A binder at this site must cover nonpolar side chains while accommodating the charged and polar groups among them. The target is a DUF2087 domain-containing protein from Mycoplasmatota, possibly one domain of a longer chain, and the site consists of a tryptophan and a valine on a strand, with loops rich in acidic residues nearby. The binder is a nanobody. All structures and binding effects here are model predictions, and experiments might show otherwise.

Target sequence: MKFDISDDDFNAFLETYVLSRTPLKFKEVPAKEKRKYMMLCMIIHHIDPTKIYHEFELNDILKPMVDDYVMIRRYLVDYGFLNREIDGSKYWVDCDLTEYSKFNKA

Starting nanobody: QVQLQESGGGLVQPGGSLRLSCAASGSSEILYLMGWYRQAPGKQRELVAAINKYGYTNYADSVKGRFTISRDNAKNTVYLQMNSLKPEDTAVYYCTAFEASRNREYWGQGTQVTVSS

Predicted complex (target, then binder):
């Protein structure tokens, strides 16, 4: 993981930024990087690691979660959760989700 | 170029088992996604099972609990253990692989599985 994230850090993040967990929805994209990272760690569990996505399919997953879904899609790639083709619009999960399992809990 | 070599198909009685194997050659990377599709006569090709390089799997509902997909990343080889076979499992089974660096999907030539009493 990029940051050392305690249970207290995550609980504070949930209280401040998460509107709903089922369905997953956020108030906004956090400005501070550690909080933004926790948001990404939650979102990645909603993307099927056995599927290759066209950009529009991935957008359809992200749109309900946050207003600025384009920014989130970019961050998921920049932080190494997703990979994408250089000259296309295909995306896939390229991380070990077990490293982020605490962000998948109810 | 990636080439996929399937093996392990054949004729088996209902309730029997088969193990399919598919070895990929021609790539220096661990192939991100490998899997199996099947096509029965007069039907559309359907996903049977897929596994990514991290070991995450997905199965068609019709095979859950009976089929197990696995892989050996060092050999770029994917396996399908098919147990409790039924006549409706009769199909040509195709190996597939996705090579992430080239954004290319590859297909094997297929292997026949026939489940008949």
């Amino acid at each position: 993981m990029k940051f050392d994230i305690s249970d207290d850090d995550f609980n504070a993040f949930l209280e401040t930024y998460v509107l709903s967990r089922t369905p997953l929805k956020f108030k906004e994209v956090p400005a501070k990087e550690k909080r933004k990272y926790m948001m990404l760690c939650m979102i990645i569990h909603h993307i099927d690691p056995t599927k290759i996505y066209h950009e529009f399919e991935l957008n359809d997953i992200l749109k309900p979660m946050v207003d600025d879904y384009v920014m989130i899609r970019r961050y998921l790639v920049d932080y190494g959760f997703l990979n994408r083709e250089i000259d296309g619009s295909k995306y896939w999960v390229d991380c070990d989700l077990t490293e982020y399992s605490k962000f998948n809990k109810a | 170029q990636v080439q996929l070599q399937e093996s392990g198909g054949g004729l088996v009685q209902p309730g029997g088992s088969l193990r399919l194997s598919c070895a990929a050659s021609g790539s220096s990377e661990i192939l991100y996604l490998m899997g199996w599709y099947r096509q029965a006569p007069g039907k559309q090709r359907e996903l049977v099972a897929a596994i990514n390089k991290y070991g995450y799997t997905n199965y068609a509902d019709s095979v859950k609990g009976r089929f197990t997909i696995s892989r050996d990343n060092a050999k770029n080889t994917v396996y399908l253990q098919m147990n409790s076979l039924k006549p409706e499992d009769t199909a040509v089974y195709y190996c597939t692989a996705f090579e992430a660096s080239r954004n290319r999907e590859y297909w094997g030539q297929g292997t026949q599985v026939t489940v008949s009493s």

Residues are numbered sequentially along each chain, without an antibody numbering scheme. Each mutant is made from the best design so far and compared with it.

Y32H alters a CDR1 tyrosine that lies against target Ile52, Trp92 and Val93 and hydrogen-bonds to the backbone of Pro49 and Val93. The modelled interface improves, and the mutation is kept. Histidine retains the Val93 bond and the Trp92 contact, gives up the rest and meets Asp94. A smaller, more polar ring may suit this border between aromatic and acidic residues.

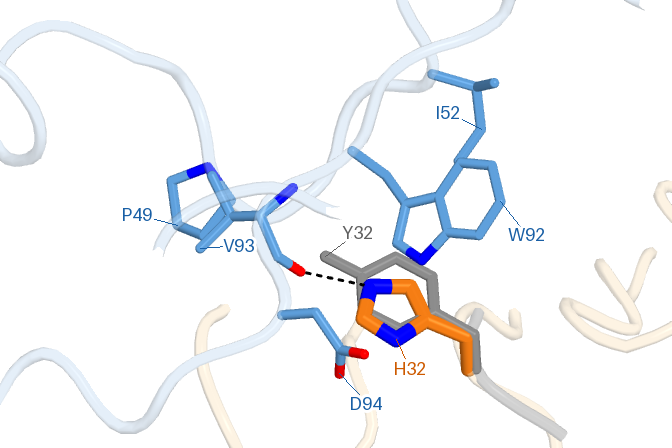
Y32H near target Pro49, Ile52, Trp92, Val93 and Asp94, with the old side chain gray, the new one orange and target residues blue. These views use one predicted model apiece and draw its polar contacts as dashes; a bond that most other predictions lack is treated as absent in the text.

A100K puts lysine in place of a CDR3 alanine resting on target Trp92. Predicted affinity decreases sharply. The model finds no reliable binding arrangement, perhaps because a long, charged chain cannot fit where a methyl group meets the indole ring.

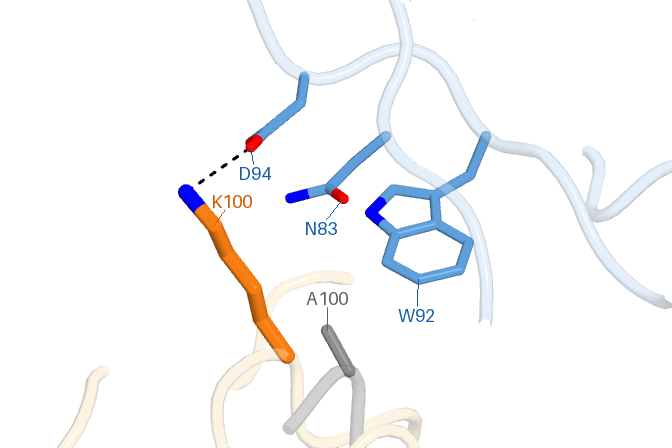
A100K with target Asn83, Trp92 and Asp94.

In CDR2, N52R replaces an asparagine that hydrogen-bonds to the backbone of target Pro49. This mutant is far less likely to bind, by the model, and cannot be placed with confidence. Arginine also donates hydrogen bonds, but is probably too long to reproduce this one.

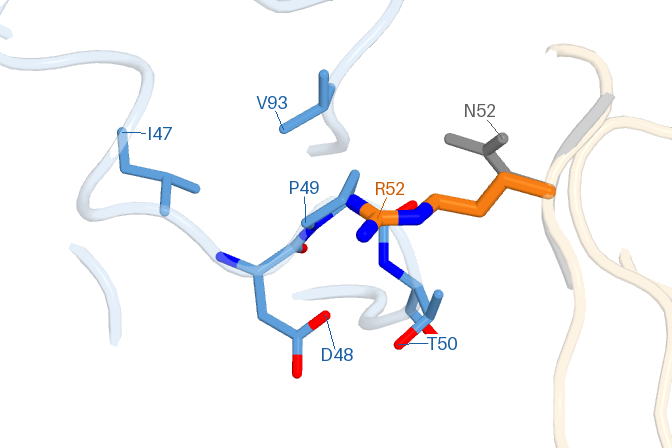
N52R overlaid on the earlier design's pose, with target Ile47, Asp48, Pro49, Thr50 and Val93.

A50G removes a CDR2 methyl group that only grazes target Thr50. The mutation is predicted to be deleterious. Glycine stays marginally in touch with Thr50, but binder Tyr54 loses its bond to the backbone of target Asp94, suggesting that the alanine helps hold CDR2 in shape.

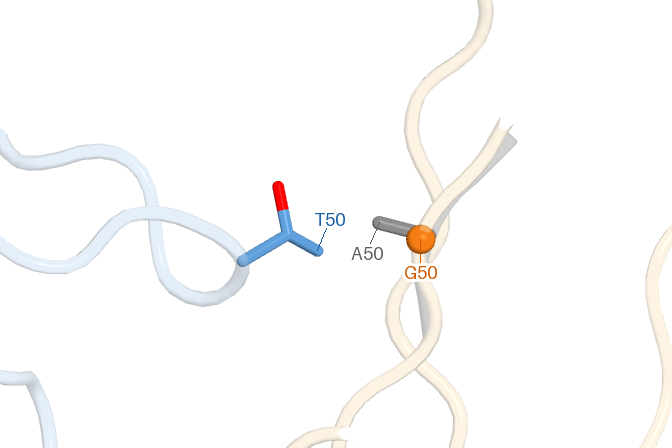
A50G beside target Thr50.

E105N changes a CDR3 glutamate that has no lasting contact with the target. The predicted effect is neutral, so glutamate stays. Asparagine merely brushes target Lys90, as might be expected of a peripheral position.

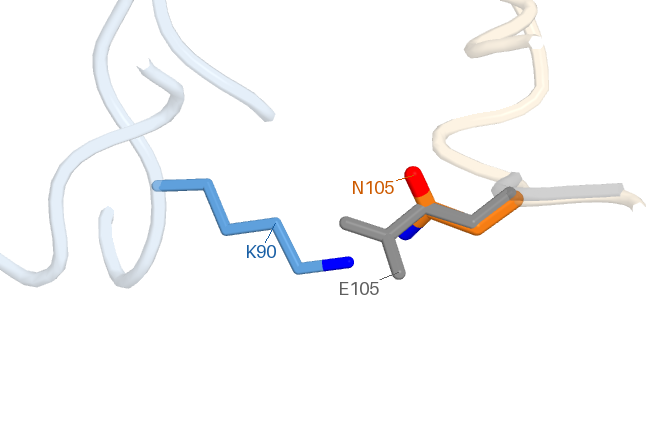
E105N beside target Lys90.

A50D introduces a carboxylate at the binder alanine that skims target Thr50. The modelled interface deteriorates severely, leaving no dependable pose. A larger, charged group may be hard to accommodate where the two surfaces exclude water.

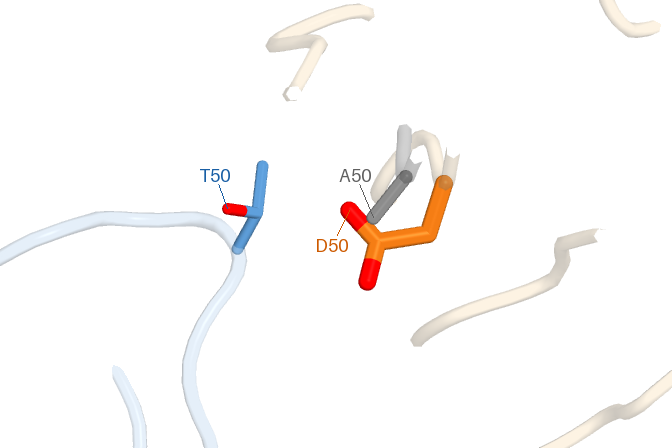
A50D beside target Thr50.

Y54F removes the hydroxyl from a CDR2 tyrosine that lies along target Asp94, Cys95 and Asp96 and hydrogen-bonds to the side chain and backbone of Asp94. Predicted affinity is about the same, and tyrosine is retained. Phenylalanine covers the same stretch without the hydrogen bonds, which therefore seem to add little net benefit.

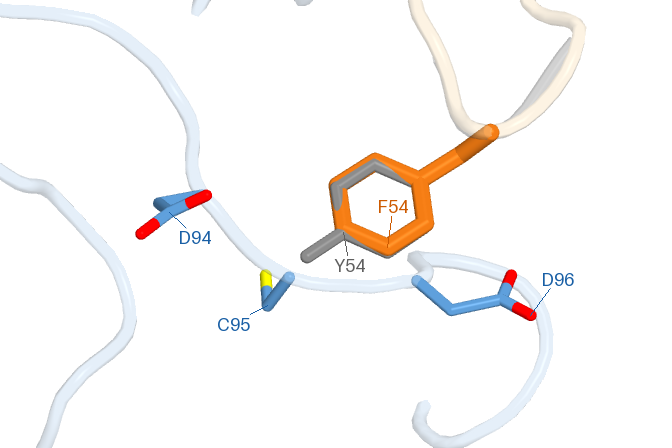
Y54F with target Asp94, Cys95 and Asp96.

K53N replaces the CDR2 lysine that forms a salt bridge with target Asp94. The mutation is predicted to be neutral and is not carried forward. Asparagine makes no persistent contact with the target. An exposed ion pair often gains little over separate hydration of its charges, which may be the case here.

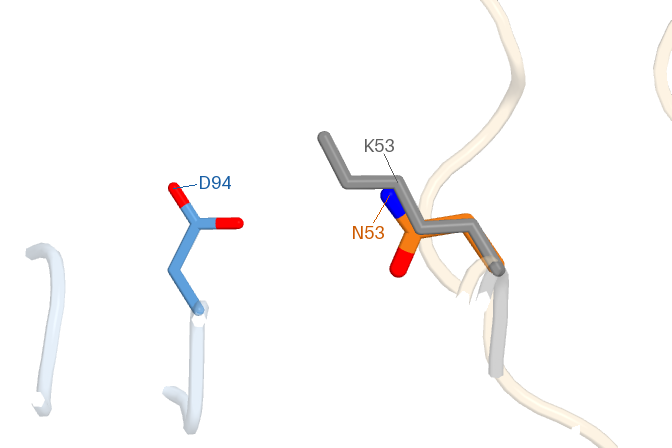
K53N beside target Asp94.

F98R exchanges a CDR3 phenylalanine, seated against target Ile52 and Trp92, for arginine. By the model, binding becomes much less likely. No convincing complex emerges, plausibly because a strongly hydrated guanidinium group is a poor partner for this hydrophobic patch.

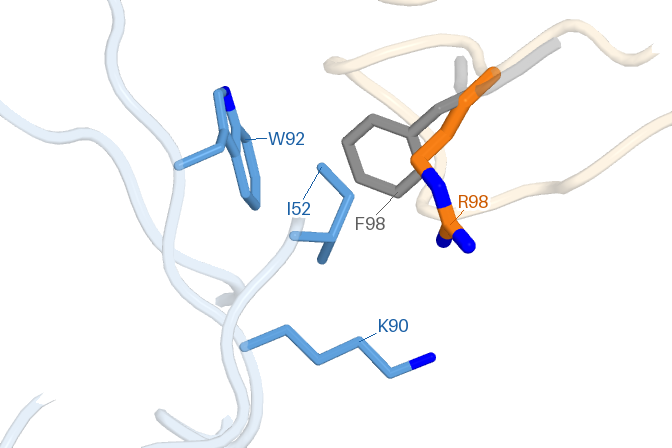
F98R with target Ile52, Lys90 and Trp92.

Y56V acts on a CDR2 tyrosine that contacts target Pro49 and Leu97 and hydrogen-bonds to the backbone of Thr98. A large decrease in predicted affinity follows. With no trustworthy pose to inspect, the cause is uncertain, though valine's branching next to the backbone may fit poorly here.

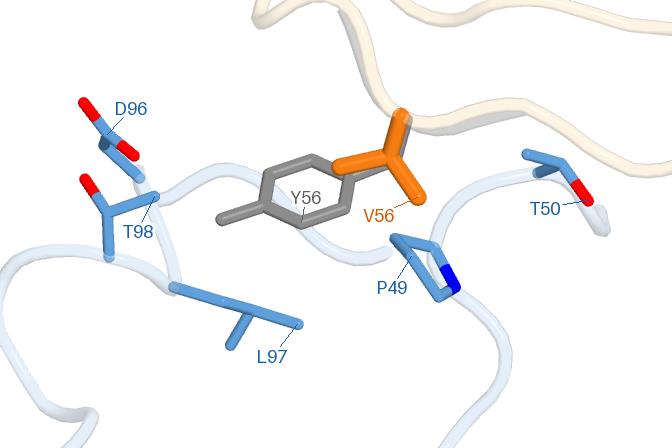
Y56V with target Pro49, Thr50, Asp96, Leu97 and Thr98.

Y54G removes the whole side chain that spans target Asp94 to Asp96 and hydrogen-bonds to Asp94. The change is predicted to be strongly deleterious, and the model cannot settle on a bound arrangement. Since phenylalanine is tolerated, the likely causes are the missing ring and the flexibility that glycine adds to the loop.

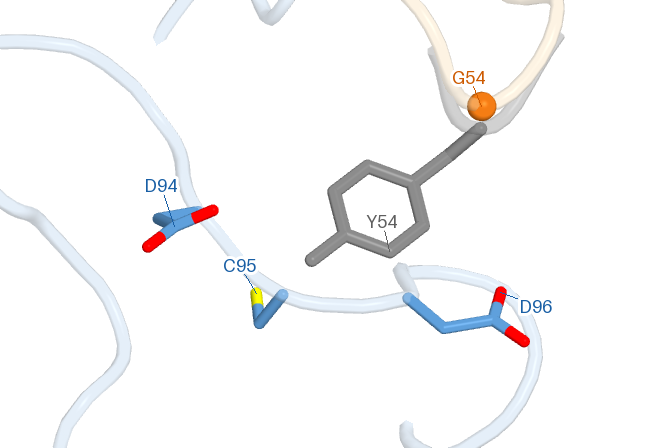
Y54G with target Asp94, Cys95 and Asp96.

N103A shortens a CDR3 asparagine that, in the best design so far, sits against target Glu85 and Lys90. Predicted affinity increases greatly, and the mutation joins Y32H. Alanine touches Glu85 and Trp92, and its backbone hydrogen-bonds to Lys90, so the smaller side chain may let CDR3 settle closer. The gain comes even though binder Lys53 and Tyr54 lose their salt bridge and hydrogen bonds to target Asp94.

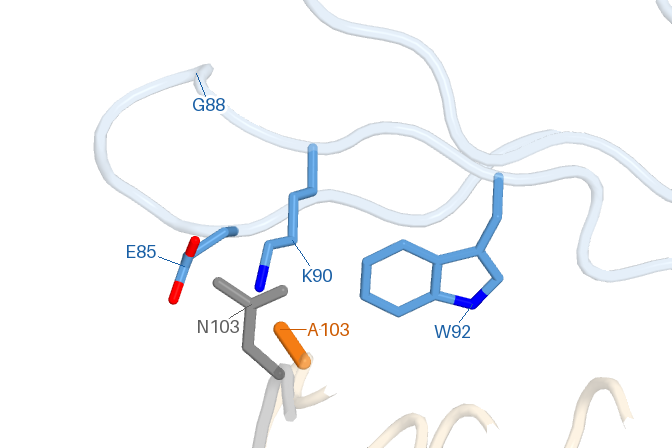
N103A with target Glu85, Gly88, Lys90 and Trp92.

Y56I substitutes isoleucine for the binder tyrosine that reaches target Pro49, Leu97 and the Thr98 backbone. The modelled interface deteriorates. Isoleucine keeps only the Pro49 contact, and neighbouring Tyr54 no longer rests on target Asp94. Like valine, isoleucine branches at its β-carbon, a shape that may displace CDR2.

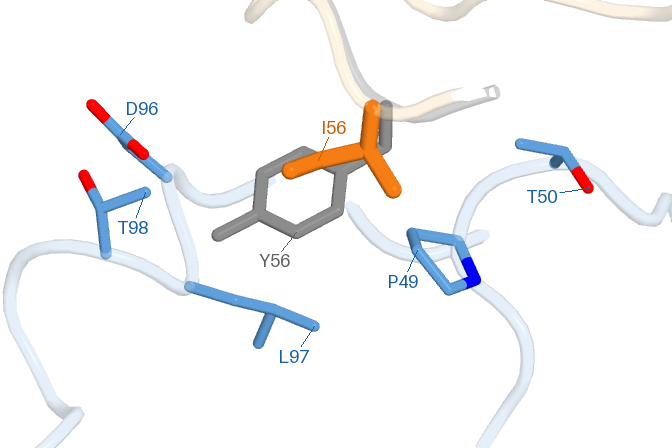
Y56I with target Pro49, Thr50, Asp96, Leu97 and Thr98.

T57I replaces a CDR2 threonine at the fringe of target Thr50. The mutant is about as likely to bind, by the model, and threonine remains. Isoleucine's contact is just as faint, so its extra nonpolar surface apparently goes unused.

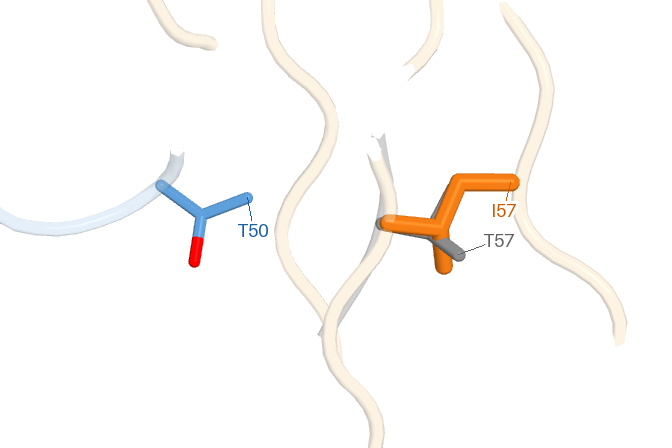
T57I beside target Thr50.

Y54F is now made in the Y32H+N103A design, where the tyrosine lies along target Asp94, Cys95 and Asp96 without hydrogen-bonding to them. The modelled interface is essentially as good as before, and tyrosine stays. Phenylalanine loses touch with Asp94 but still covers Cys95 and Asp96, again suggesting that the ring matters more than the hydroxyl.

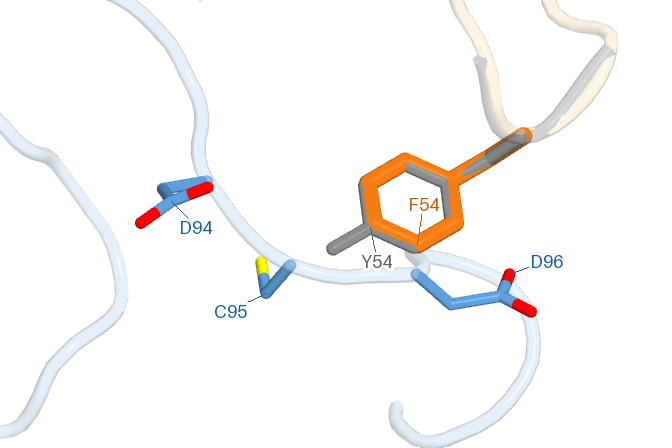
Y54F with target Asp94, Cys95 and Asp96.

Y56A cuts back to a methyl group the binder tyrosine that meets target Pro49, Leu97 and the Thr98 backbone. The mutation is predicted to be beneficial and is kept. Alanine touches only Pro49, but contacts return around target Asp94: binder His32 rests against it, Lys53 forms its salt bridge and Tyr54 bonds to its backbone. Isoleucine gives up the same tyrosine contacts with the opposite result, so a small, unbranched residue probably lets CDR2 seat better.

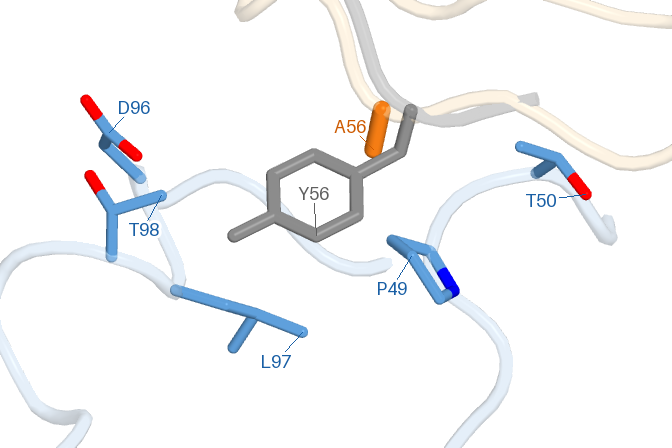
Y56A with target Pro49, Thr50, Asp96, Leu97 and Thr98.

The best design overall is Y32H+Y56A+N103A. Its interface is modelled with confidence, and it is predicted to bind far better than the starting nanobody.

Final nanobody: QVQLQESGGGLVQPGGSLRLSCAASGSSEILHLMGWYRQAPGKQRELVAAINKYGATNYADSVKGRFTISRDNAKNTVYLQMNSLKPEDTAVYYCTAFEASRAREYWGQGTQVTVSS

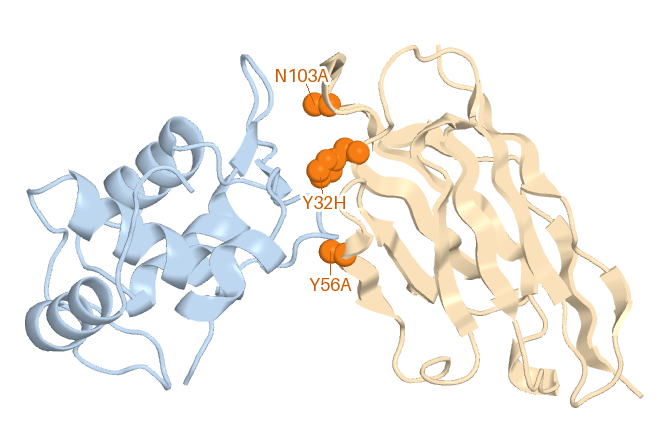
The final complex, with the target pale blue, the binder pale orange and the side chains that differ from the start as orange spheres.

The predictions favor a binder that surrounds target Trp92 and adjacent Ile52 with closely fitting, uncharged side chains. Binder Phe98 covers both, while Ala100 and Ala103 meet the tryptophan. Alanine at 103, with its backbone bonded to target Lys90, gives the largest predicted gain. At binder position 32, histidine is preferred to tyrosine, touching Trp92 and Asp94 while bonding to the Val93 backbone.

Along the target's Pro49 and Thr50, the model favors compact binder residues: alanine at 50 and 56, and asparagine at 52 for the backbone hydrogen bond. Binder Leu33 and Asn58 also contact Thr50, although neither is tested. Position 54 calls for an aromatic ring over target Asp94 to Asp96, with or without a hydroxyl. Binder positions 53, 57 and 105 each tolerate the substitution tried.

By these predictions, the binder should avoid long cationic side chains at 52, 98 and 100, despite the acidic residues nearby, along with aspartate at 50, glycine at 50 or 54, and β-branched residues at 56.